# Substitutions in a minibinder against a Streptomyces NUDIX protein

The target is a NUDIX domain-containing protein from Streptomyces.

Target sequence: MTHSDIAHGQQPRTRVGALLLLTDLDGRLVLIQPRYKEGLFLVGGARHEDESPREAARRESREEIGVEVVPGRKLLDYYSPPNPRSGAEAGMNFVYDGGQLTEDQLDSITLGVDEVLAWDRIDESQLDHFTTEPHAVIFRAALEARQLSRHFDLEFARTSRGGLTLVHQADGHDDIPGLRGKRRAKGVA

Starting binder sequence: MLTVNFESFTEVLSEGSKKDKKEVKKLLKKQYKVNKKGNMEVDPEDFKLFFKFFKKGLVEELLKRLK

All structures and binding effects described here are computed rather than measured.

## 1. V4->I

As a variant of the starting design, the initial parent, V4->I is predicted to be a far weaker binder. V4 lies in the binder's first strand, against target A118. The mutant cannot be placed reliably on the target, so contacts offer no explanation, although there may be no room for the extra methyl group.

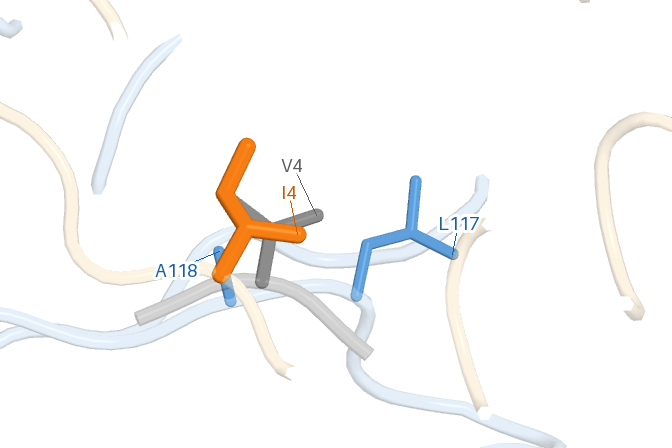
V4->I beside target L117 and A118, with the old side chain in gray, the new one in orange and target residues in blue. Each close-up shows one of several predicted models, with close polar atoms joined by dashes; some don't hold up in repeat predictions, and the text doesn't count them.

## 2. L2->V, P44->I and F51->Y

Under L2->V, P44->I and F51->Y, predicted affinity falls steeply. In the parent, strand residue L2 rests on target D120, while in the third helix P44 meets target F130 and F51 meets target Q33, K37, E38 and L117. No dependable complex emerges, and the loss cannot be assigned to any one substitution.

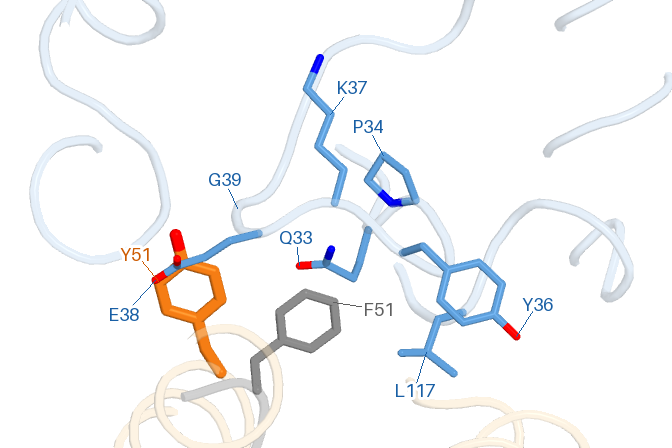
F51->Y, laid onto the parent's pose, near target Q33, K37, E38 and L117.

## 3. N5->W

The modelled complex with the N5->W mutant is much looser than the parent's. Binder N5 touches target V113 and pairs its strand backbone with that of target L117. A bulky indole might disturb this pairing, but the mutant's placement is too uncertain to tell.

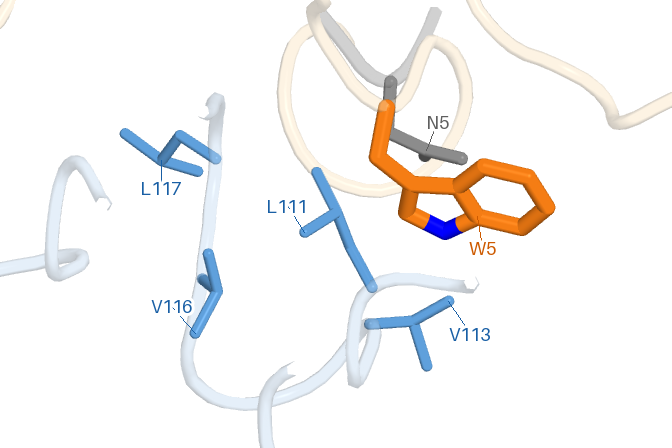
N5->W with target L111, V113, V116 and L117.

## 4. V12->W

V12->W is predicted to bind more tightly than the parent and is carried forward. In the binder's first helix, tryptophan keeps valine's contacts with target R35 and L117 and adds a hydrogen bond to the R35 backbone. Binder S8 also gains a hydrogen bond to R35. These additions seem to outweigh the lost salt bridge between binder E11 and R35, and the lost links from binder N5 and K37 to target V113 and I109, respectively.

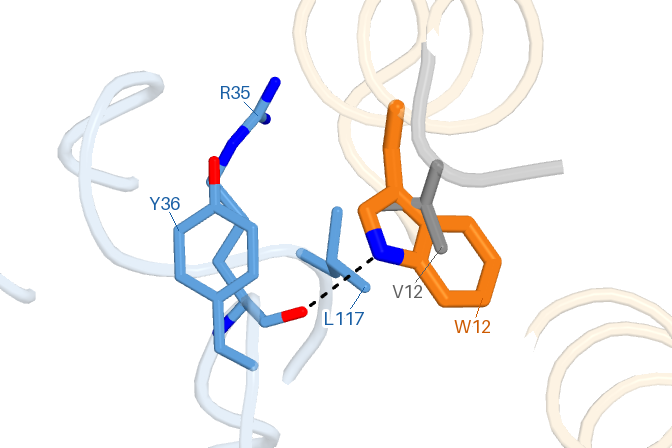
V12->W with target R35, Y36 and L117.

## 5. K55->F

For K55->F, the prediction is a worse binder. K55, in the third helix, only grazes target E38, and the phenylalanine finds no lasting partner. In this parent, the substitution plausibly gives up a weak charge attraction for nothing in return.

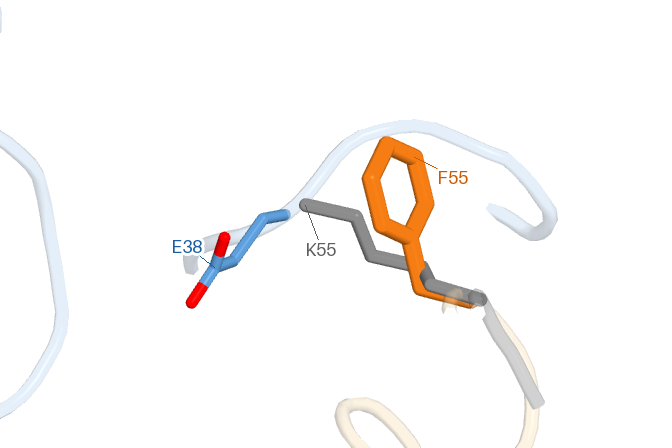
K55->F beside target E38.

## 6. L2->V, E11->D and F51->M

The mutant carrying L2->V, E11->D and F51->M is predicted to be about as effective as the parent, which is retained. Binder position 2 shifts from target A118 to D120, and D11 makes a salt bridge with target R35. However, M51 keeps target Q33 while losing Y36, K37 and E38, and binder E15 loses its bonds to target R35 and Y36. Gains and losses may cancel.

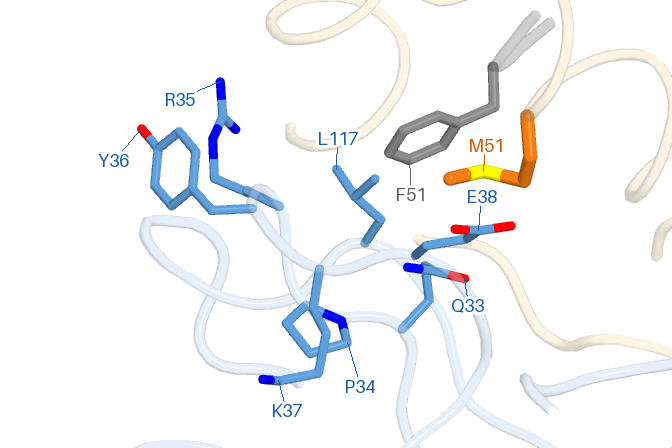
F51->M with target Q33, Y36, K37, E38 and L117.

## 7. K48->L

Under K48->L, computed affinity drops sharply. From the third helix, K48 hydrogen-bonds to the backbone of target H129, which leucine merely brushes. A shorter side chain with no donor cannot replace that bond, and this probably contributes to the loss.

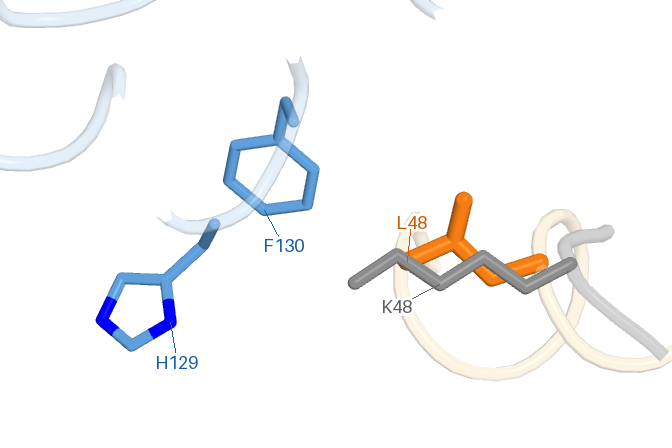
K48->L beside target H129 and F130.

## 8. S8->A, F51->M and K55->E

With S8->A, F51->M and K55->E, the complex is predicted to be about as tight as before, and the parent stays. In the first helix, alanine keeps contact with target V113 but loses serine's hydrogen bonds to target R35, V113 and V116. M51 lies against target Q33 and L117, and E55 brings a negative charge near target E38. Methionine may offset the apparent costs at positions 8 and 55, but its effect is not isolated here.

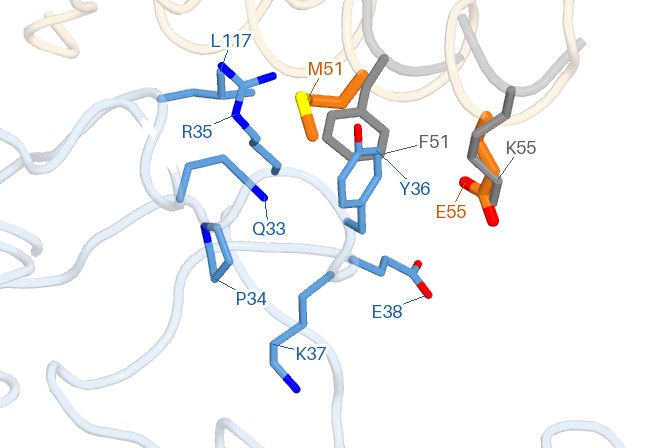
F51->M and K55->E with target Q33, E38 and L117.

## 9. W12->F

W12->F is expected to bind more loosely than the parent. Phenylalanine still covers target R35 and L117 but lacks the indole NH, and the hydrogen bond to the R35 backbone disappears, as does a bond from binder S8 to R35. Tryptophan's advantage in this setting thus appears to involve more than aromatic bulk.

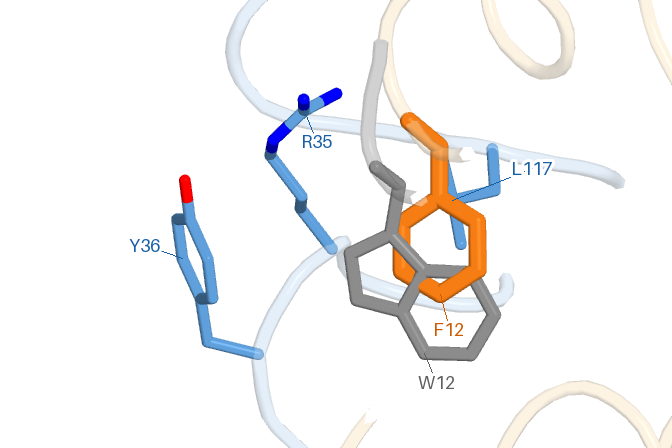
W12->F with target R35, Y36 and L117.

## 10. L2->R, V4->I and W12->F

For L2->R, V4->I and W12->F together, the prediction is a far worse binder. The parent's L2 and V4 both sit against target A118, and W12 engages target R35 and L117. The mutant has no trustworthy bound arrangement. Since V4->I and W12->F are each unfavorable alone, little can be concluded about the arginine.

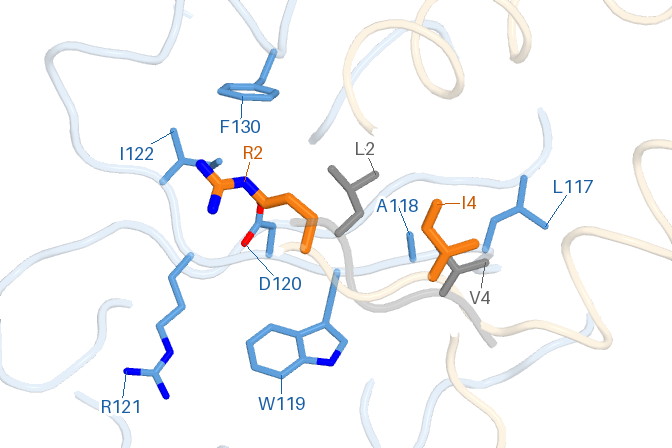
L2->R and V4->I near target A118, W119, D120 and F130.

## 11. N5->I, K37->R and F51->L

Combining N5->I, K37->R and F51->L gives a much weaker binder in the model. In the parent, N5 pairs with the backbone of target L117, the binder's loop residue K37 hydrogen-bonds to the backbone of target D107, and F51 covers target Q33 and Y36 to E38. The mutant's position is unresolved, so contacts cannot identify the cause.

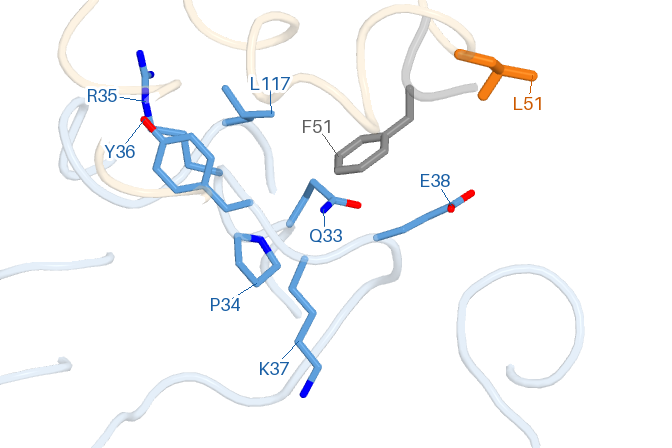
F51->L, laid onto the parent's pose, near target Q33 to E38 and L117.

## 12. S8->T

Under S8->T, predicted affinity declines. Threonine keeps a hydroxyl and still touches target V113, yet the hydrogen bonds to target R35, V113 and V116 are gone. Its branched side chain may fit poorly here. Alanine loses the same bonds without a net penalty in mutant 8, though alongside other substitutions.

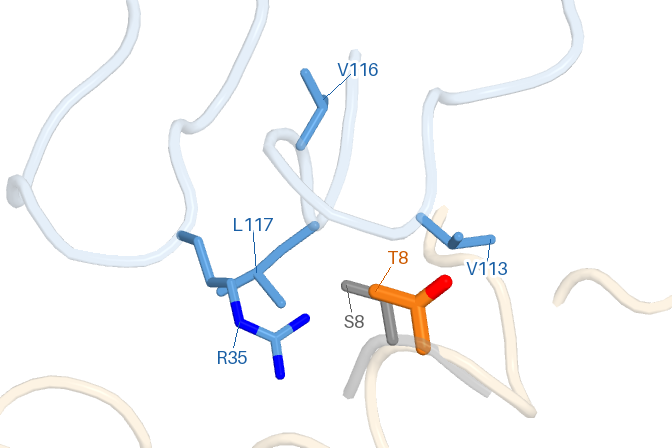
S8->T with target R35, V113, V116 and L117.

## 13. E11->D, W12->A and K55->F

The complex with E11->D, W12->A and K55->F is predicted to be tighter, and this mutant becomes the parent. F55 now spreads across target Q33, R35, Y36, K37 and E38. A12 keeps contact with target R35 without the hydrogen bond, while D11 sits near the like charge of target D114. Binder L2 and F47 also reach target F130, and F47 reaches target L40.

Because K55->F alone is unfavorable with W12 present, removing the indole may let the target loop settle against F55. This is an inference, as the substitutions arrive together.

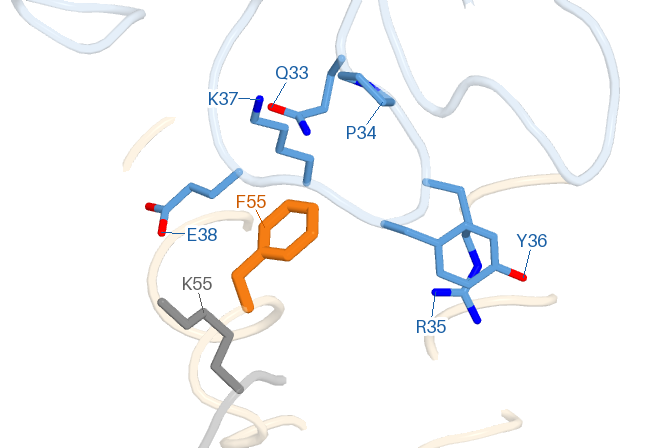
K55->F with target Q33 to E38.

## 14. F9->Y, A12->Q and K48->Y

F9->Y, A12->Q and K48->Y together are expected to loosen binding greatly. In the parent, first-helix residue F9 skims target L117, A12 meets target R35, and K48 now rests on target F130. Every replacement is larger, so crowding is possible, but there is no reliable mutant complex to confirm it.

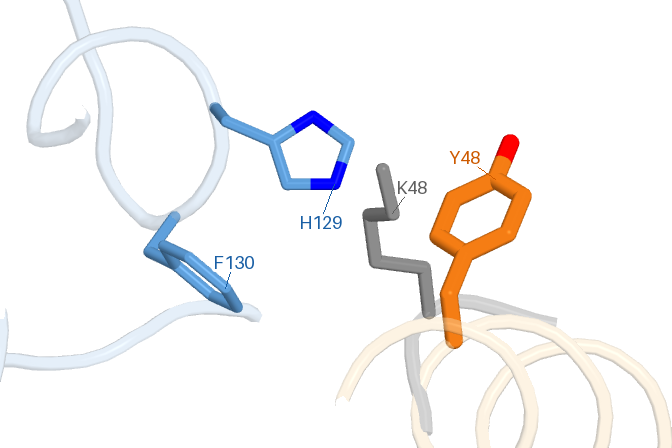
K48->Y beside target H129 and F130.

## 15. F54->L

For F54->L, the prediction is a poorer binder. F54, in the third helix, lightly touches target R35 and L117, and leucine keeps only the latter. Binder F47 loses target L40 and F130, and F55 loses target Q33, despite new contacts from binder K48 to target H129 and from F51 to target E38. The ring may therefore help to position its neighbors.

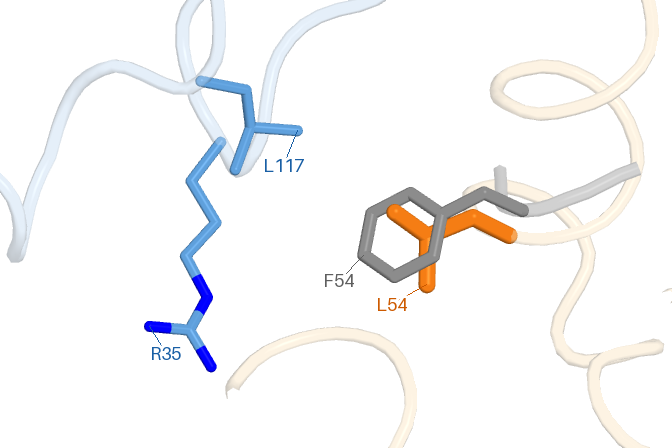
F54->L with target R35 and L117.

## 16. F51->M

As a variant of the parent, F51->M is predicted to be a stronger binder and is kept. Methionine touches target Q33 and L117 just as phenylalanine does, while binder L2 and F47 lose target F130 and F47 loses target L40. These contacts do not explain the gain. A flexible side chain may simply fit better beside F55, one helical turn away.

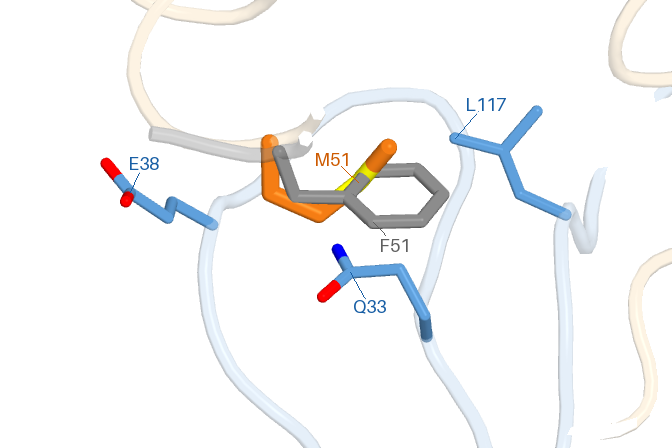
F51->M with target Q33, E38 and L117.

## The resulting design and the target's preferences

The best design overall is mutant 16, which differs from the start by E11->D, V12->A, F51->M and K55->F. It is predicted to bind far better than the starting design, and its interface is modelled with confidence.

Final binder sequence: MLTVNFESFTDALSEGSKKDKKEVKKLLKKQYKVNKKGNMEVDPEDFKLFMKFFFKGLVEELLKRLK

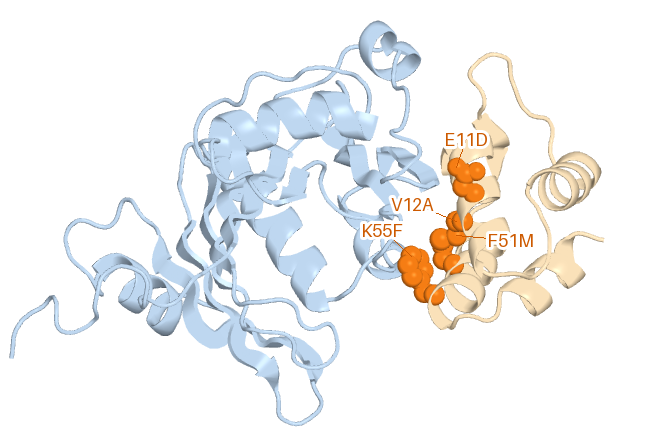
The whole final complex, with the target in pale blue, the binder in pale orange and the side chains that differ from the start as orange spheres.

The predictions favor a binder strand whose T3 and N5 pair through the backbone with target W119 and L117, with a compact valine at position 4 against target A118. In the first helix, they favor serine at 8 for hydrogen bonds to the backbone of target V113 and V116, while E15 supplies a salt bridge to target R35. Binder K37 and P44 add contacts with target D107 and F130, respectively.

In the third helix, the favored face is hydrophobic: F47, a flexible M51 and an aromatic F54 around target Q33, L117 and A118, and F55 across the target loop from R35 to E38. F55 is favored only in the company of A12 and D11; with lysine at 55, tryptophan is the best residue tried at 12. The predictions disfavor isoleucine at 4, tryptophan at 5, threonine at 8, phenylalanine in place of W12, and leucine in place of K48 or F54.